Researcher: Which surface does the binder cover on this target, a DUF3107 domain-containing protein from Actinomycetes?

The target sequence is MEVKIGIADSNRELVFKTGMSPEDVRSRVETALTADSKAVLELEDEKGRSFLVSTDKVAYVEIGETVRRPVGFLS

The starting minibinder is SNPNALVNVSFPLINGGGRVYGVVILKVPKRAIRRLRRLFRRMEEEGLSREEQRRILREVIRVLREARFTEPVVYRRLEEIIEELQ

Modeller: Nothing here is measured in a lab; structures and outcomes alike are computed. The binder's second strand pairs with the target's backbone from Ala59 to Glu65, beside a target helix bearing Val29 and Leu33. The binder's third helix lies over target Tyr60 and the loop around Asn11. Each candidate makes replacements in the baseline, the best binder so far.

Researcher: Take Glu44Leu/Val73Glu. Glu44 has no steady target contact, while Val73 rests against target Gly6, Asn11 and Tyr60.

Modeller: Predicted binding is much weaker, with no reliable placement of the binder. A charge may fit poorly into that snug site, though Leu44 could contribute.

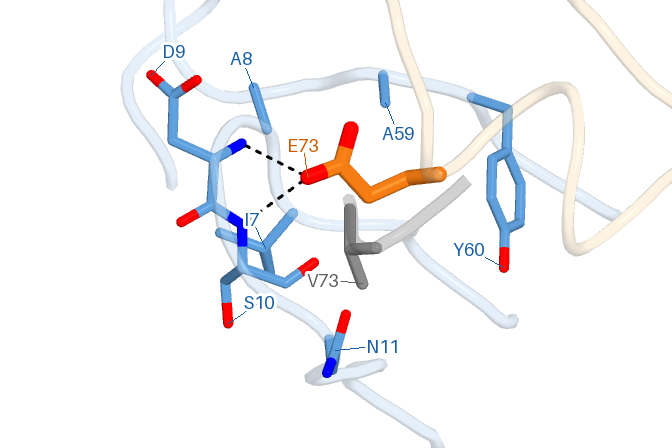
Val73Glu near target Asp9, Asn11 and Tyr60, with the old side chain gray, the new one orange and target residues blue. Dashes in these pictures mark polar contacts in a single prediction; the text follows the consensus of the predictions, so the two can differ.

Researcher: What about Val24His/Val73Trp? Val24 touches target Glu62, and Val73 occupies that same site.

Modeller: The pair is computed to be strongly unfavorable, again without a dependable pose. Tryptophan may be too bulky there, but the histidine's effect cannot be separated.

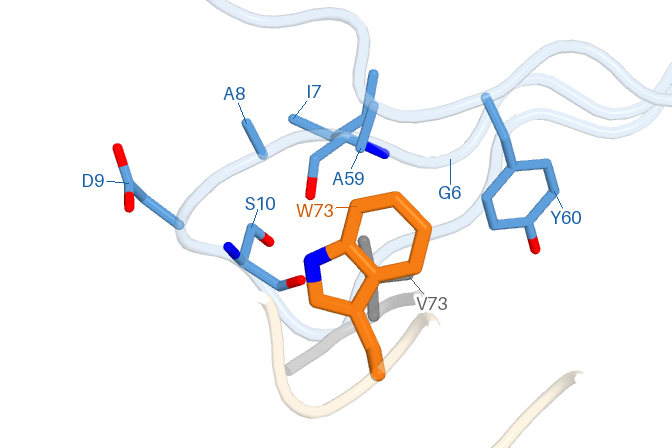
Val73Trp near target Gly6, Ala59 and Tyr60.

Researcher: In Ile25Tyr/Glu46Asp, Ile25 meets target Val29 and pairs backbones with Val61. Glu46 makes no lasting contact.

Modeller: Predicted binding is stronger, and this becomes the baseline. Tyr25 keeps both contacts, reaches target Glu30 and Ile63, and hydrogen-bonds to Glu30. Binder Asn8 gains a bond to target Leu33's backbone, while binder Ser10 loses one to target Arg26. With Asp46 making no contact, the likelier cause is tyrosine, whose ring covers nonpolar surface while its hydroxyl can reach an acid.

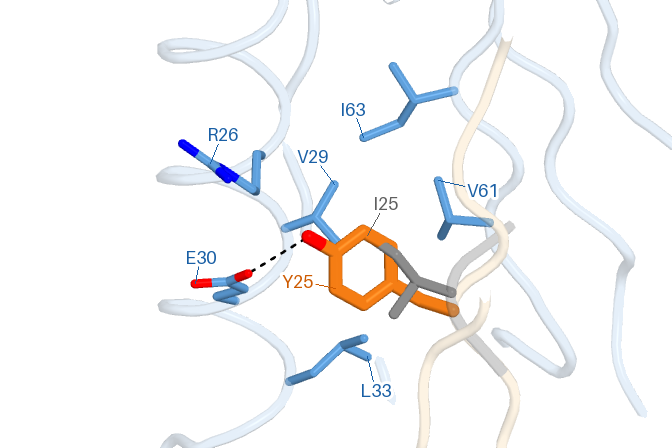
Ile25Tyr near target Val29, Glu30 and Ile63.

Researcher: And Gly22Tyr/Tyr25Ile? Gly22 grazes target Ile63 to Glu65, and Tyr25 has those contacts with Val29, Glu30 and Ile63.

Modeller: Predicted binding is far weaker. The pose shifts, Tyr22 meets target Glu62, and Ile25 gives up Glu30 and Ile63. Both the lost reach and new bulk at position 22 may matter.

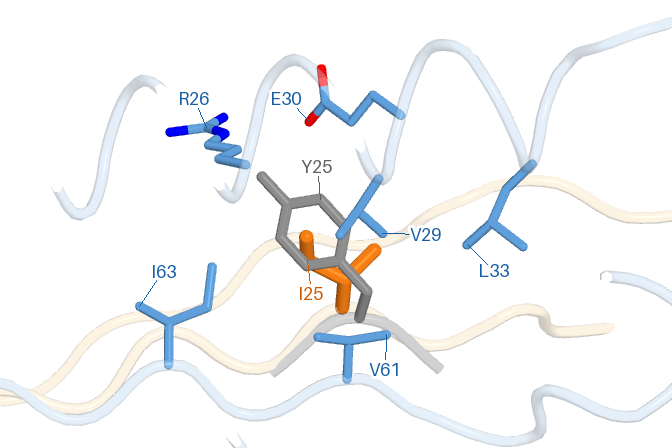
Tyr25Ile near target Val29, Glu30 and Ile63.

Researcher: How does Pro72Lys/Arg77Gln fare? Pro72 brushes target Ser10 and Asn11. Arg77 lies on target Tyr60 and forms a salt bridge with Glu62, near the like-charged Lys4.

Modeller: It is computed to be unfavorable. Gln77 hydrogen-bonds to target Tyr60 and Glu62, and Lys72 only skims Asn11. Neutral bonds may not repay the lost salt bridge, and removing proline could loosen the helix's start.

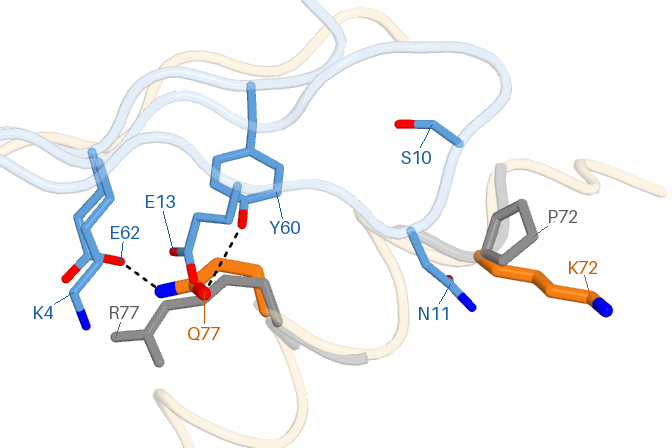
Arg77Gln and Pro72Lys near target Asn11, Tyr60 and Glu62.

Researcher: Consider Leu13Lys/Arg77Tyr. Both old residues contact target Glu62.

Modeller: Weaker binding is predicted. Tyr77 touches target Tyr60 and hydrogen-bonds to Glu62, but Lys13 finds no steady partner. The pose moves and binder Tyr21 loses its backbone bond to target Glu65. A charge merely placed near Glu62 apparently cannot replace the original contacts.

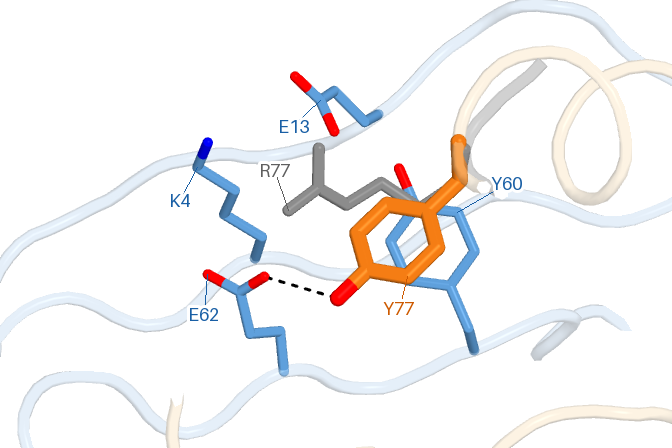
Arg77Tyr near target Tyr60 and Glu62.

Researcher: Lys27Trp/Arg77Ile changes that salt-bridging arginine along with Lys27, which bonds to the backbone of target Thr55 and Ala59.

Modeller: This is computed to be highly unfavorable, and no trustworthy complex emerges. Isoleucine cannot form a salt bridge, and tryptophan may crowd the end of the paired strands.

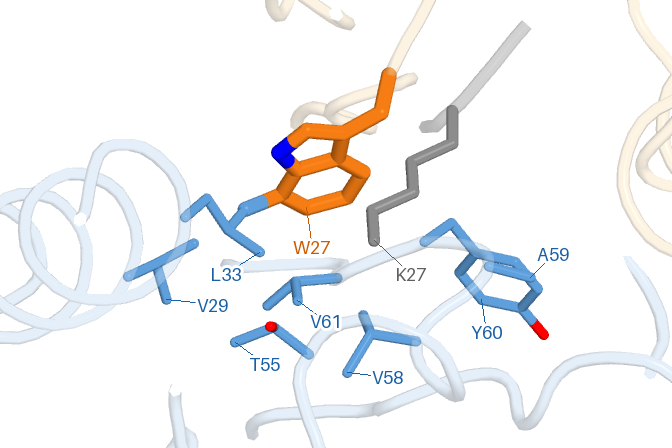
Lys27Trp near target Leu33, Thr55 and Ala59.

Researcher: What happens with Arg19Ile/Tyr25Leu? Arg19 has no stable contact, whereas Tyr25 spans target Val29, Glu30 and Ile63.

Modeller: Binding is predicted to be much weaker. Ile19 just brushes target Thr66 and Val67. Leu25 keeps Val29 and the backbone bond but misses Glu30 and Ile63, suggesting that nonpolar character alone is insufficient.

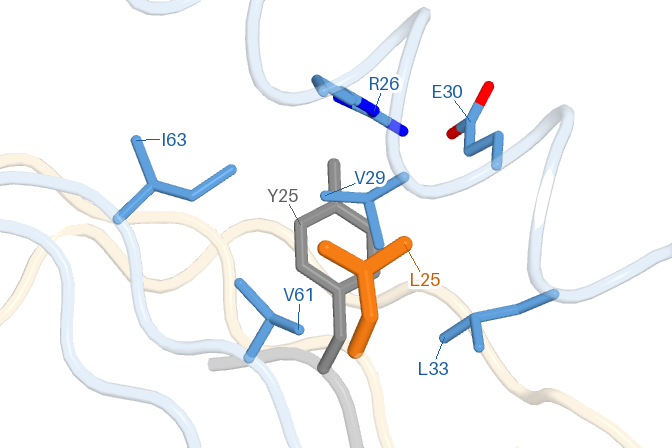
Tyr25Leu near target Val29, Glu30 and Ile63.

Researcher: Tyr25Asn/Arg77His alters the residue bonded to target Glu30 and the one bridging to Glu62.

Modeller: The computed effect is very unfavorable. Asn25 retains only the backbone bond to target Val61, probably being too short for the rest. His77 touches target Tyr60 and hydrogen-bonds to Glu62, without a salt bridge.

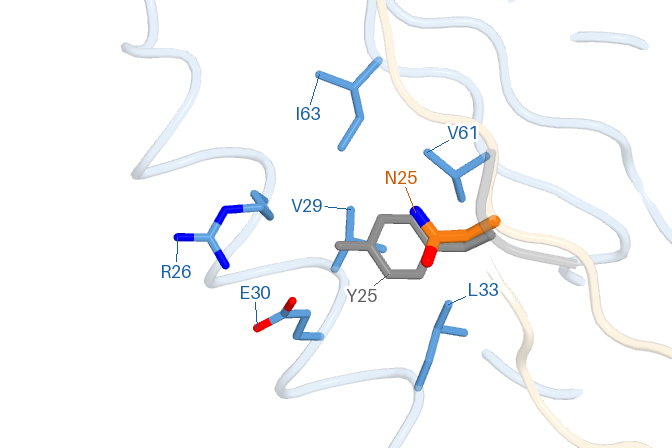
Tyr25Asn near target Val29, Glu30 and Val61.

Researcher: And Asn8Pro/Val20Leu? Asn8 touches target Leu33 and bonds to its backbone, while Val20 grazes target Val67.

Modeller: That is computed to be favorable, so both are carried forward. Pro8 still touches Leu33 without the hydrogen bond, Leu20 has no steady contact, and binder Leu26 regains contact with target Tyr60. These contacts hardly explain the gain; proline might stiffen the chain helpfully.

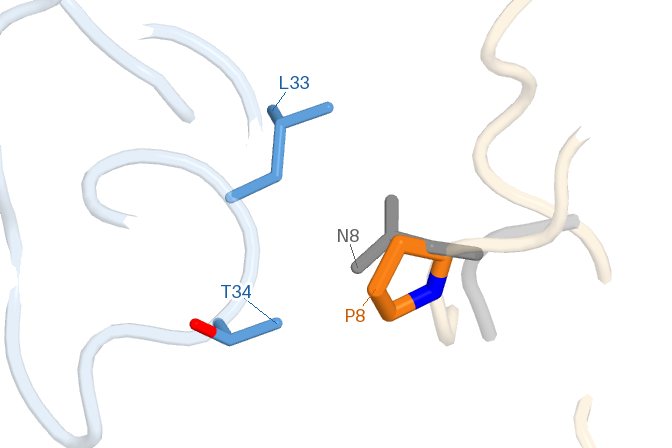
Asn8Pro near target Leu33 and Thr34.

Researcher: In Leu13Tyr/Lys27Gln, Leu13 leans on target Glu62, and Lys27 now bonds to the backbone of target Thr55, Val58 and Ala59.

Modeller: Stronger binding is predicted, and both join the baseline. Tyr13 adds a hydrogen bond to Glu62. Gln27 drops Val58, keeps the other two bonds and rests against target Leu33. Either could help: tyrosine offers the acid a donor, and glutamine bonds without bringing a charge beside leucine.

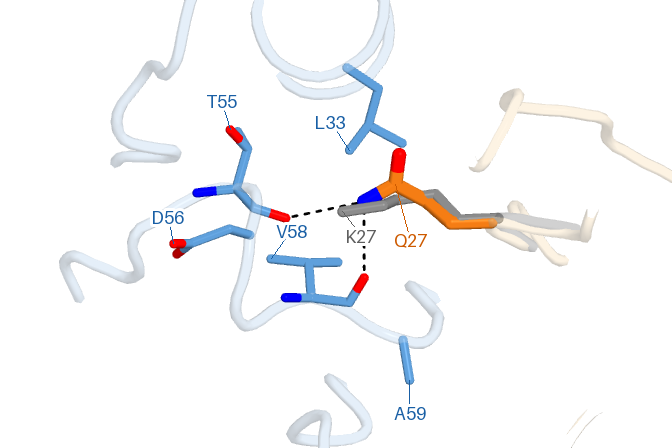
Lys27Gln near target Leu33, Thr55 and Ala59.

Researcher: What of Tyr25Lys/Leu26Asp? Tyr25 holds target Val29, Glu30 and Val61, and Leu26 touches target Tyr60.

Modeller: Predicted binding is far weaker, in a different pose. Lys25 bonds to target Asp56's backbone, and Asp26 has no steady partner. Two charges replacing largely nonpolar side chains probably disrupt the strand pairing.

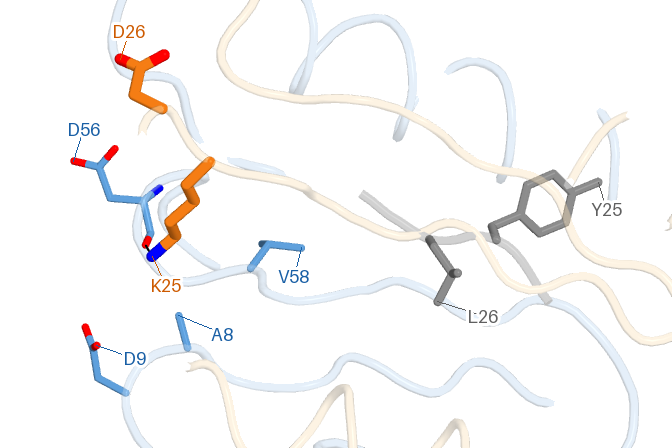
Tyr25Lys and Leu26Asp near target Asp56 and Val58, with the old binder laid onto the new pose.

Researcher: Take Arg77His/Ile81Asn. Arg77 bridges to target Glu62, which Ile81 only skims.

Modeller: It is computed to be strongly unfavorable. His77 hydrogen-bonds to Glu62 and Asn81 still skims it, but the pose shifts and binder Tyr13 loses its bond to that acid. The missing salt bridge may combine with poorer support from a polar residue at 81.

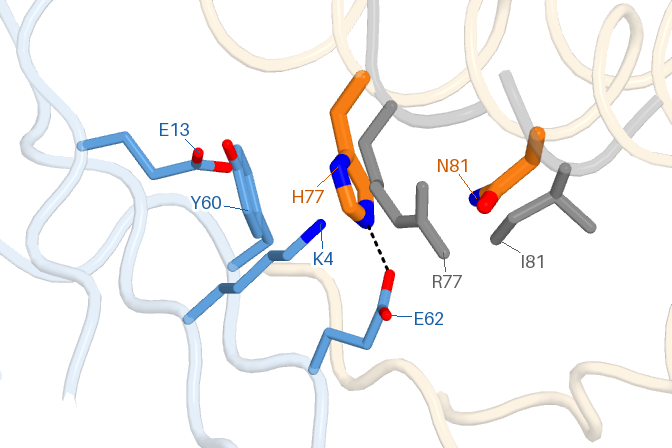
Arg77His and Ile81Asn near target Tyr60 and Glu62.

Researcher: How about Val24Ile/Val73His? Val24 contacts target Glu62, and Val73 contacts target Gly6, Asn11 and Tyr60.

Modeller: Predicted binding is weaker. Ile24 adds target Tyr60, and His73 hydrogen-bonds to Tyr60 and the backbone of target Ile7 and Ser10. However, binder Gln27 loses its backbone bond to target Ala59, and binder Arg76 its bond to target Asn11. Larger side chains may win local contacts at the expense of overall fit.

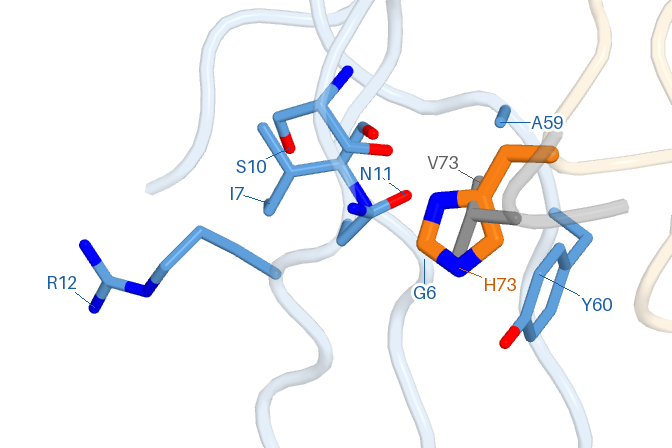
Val73His near target Ile7, Ser10 and Tyr60.

Researcher: With Val23Lys/Glu71His, Val23 pairs backbones with target Ile63. Glu71 touches target Ala8 and bonds to Asp9's backbone, despite their like charges.

Modeller: The result is computed to be unfavorable. Lys23 preserves the pairing, but His71 has no steady contact, and binder Tyr25 loses its bond to target Glu30. Relieving the repulsion seemingly does not offset those losses.

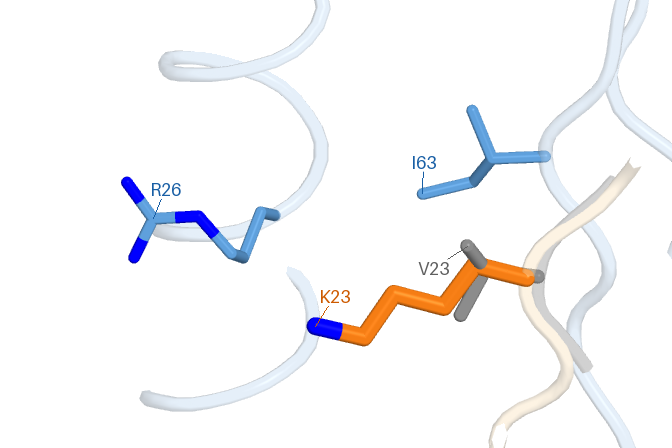
Val23Lys near target Arg26 and Ile63.

Researcher: And Val23Gly/Tyr25Ile? These pair with target Ile63 and Val61, and Tyr25 also bonds to Glu30.

Modeller: Binding is predicted to be weaker. Both backbone bonds survive and Ile25 touches target Arg26 and Val29, but the Glu30 bond goes, as does binder Tyr21's pairing with target Glu65. Flexible glycine may loosen the strand, compounding the loss of tyrosine.

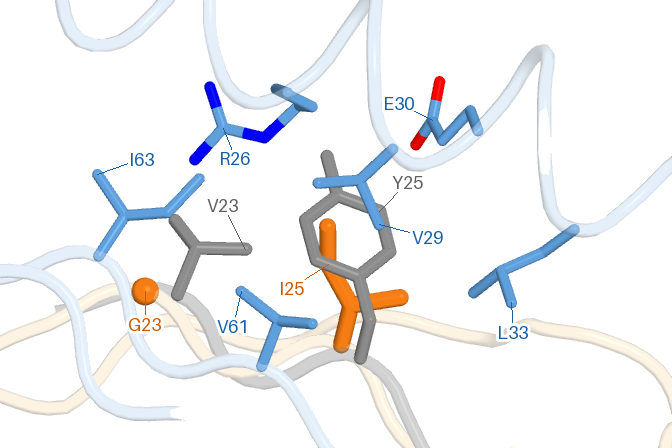
Tyr25Ile and Val23Gly near target Arg26, Val29 and Glu30.

Researcher: Glu71Asp/Arg77Lys keeps both charges. Glu71 contacts target Ala8 and Asp9, and Arg77 contacts target Tyr60 and Glu62.

Modeller: It is computed to be unfavorable, so the baseline stays. Lys77 keeps the salt bridge, while Asp71 loses the Ala8 contact and the Asp9 backbone bond but remains near Asp9's charge. Aspartate may be too short, and lysine may not match arginine's broad, flat tip.

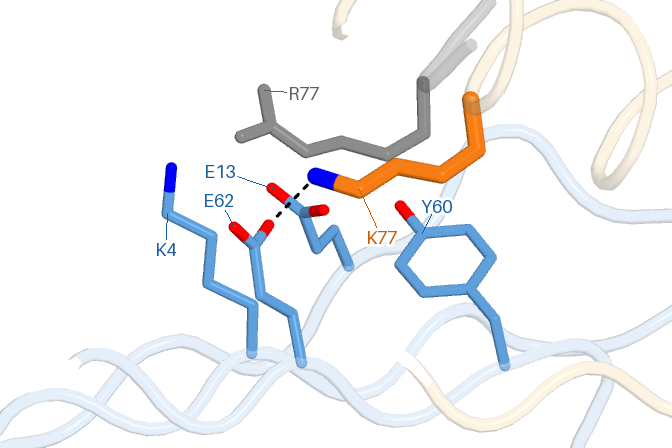
Arg77Lys near target Lys4, Tyr60 and Glu62.

Researcher: Which design is best overall?

Modeller: The one carrying Asn8Pro/Leu13Tyr/Val20Leu/Ile25Tyr/Lys27Gln/Glu46Asp. Its predicted binding is far stronger than the starting design's, and its interface is modelled with confidence.

Its sequence is SNPNALVPVSFPYINGGGRLYGVVYLQVPKRAIRRLRRLFRRMEEDGLSREEQRRILREVIRVLREARFTEPVVYRRLEEIIEELQ

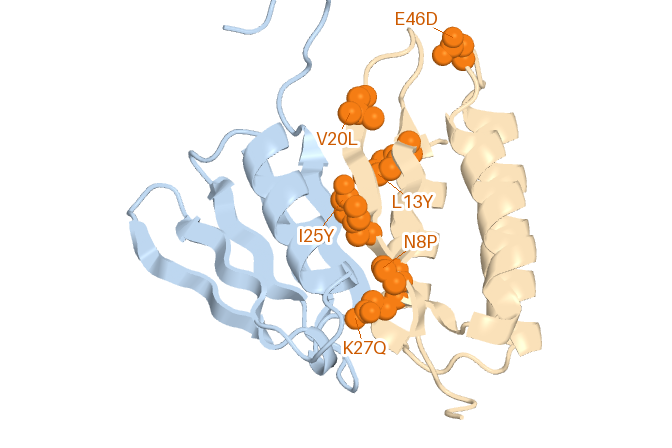
The whole final complex, with the target pale blue, the binder pale orange and side chains that differ from the start as orange spheres.

Researcher: What does this target want from a binder?

Modeller: Replacements come in pairs, so individual preferences are inferences. The predictions favor a strand whose positions 21, 23, 25 and 27 pair with target Glu65, Ile63, Val61 and Ala59. Position 25 suits tyrosine, covering target Val29 and bonding to Glu30. Nonpolar Leu26 lies against target Tyr60, while Pro8 and Gln27 meet target Leu33.

They also favor tyrosine at 13 and arginine at 77 around target Glu62, compact valine at 73, and glutamate at 71, long enough to reach target Asp9's backbone. They discourage bulk or charge at 73, shorter or charged side chains at 25, giving up Arg77, and extra contacts that come at the cost of strand pairing.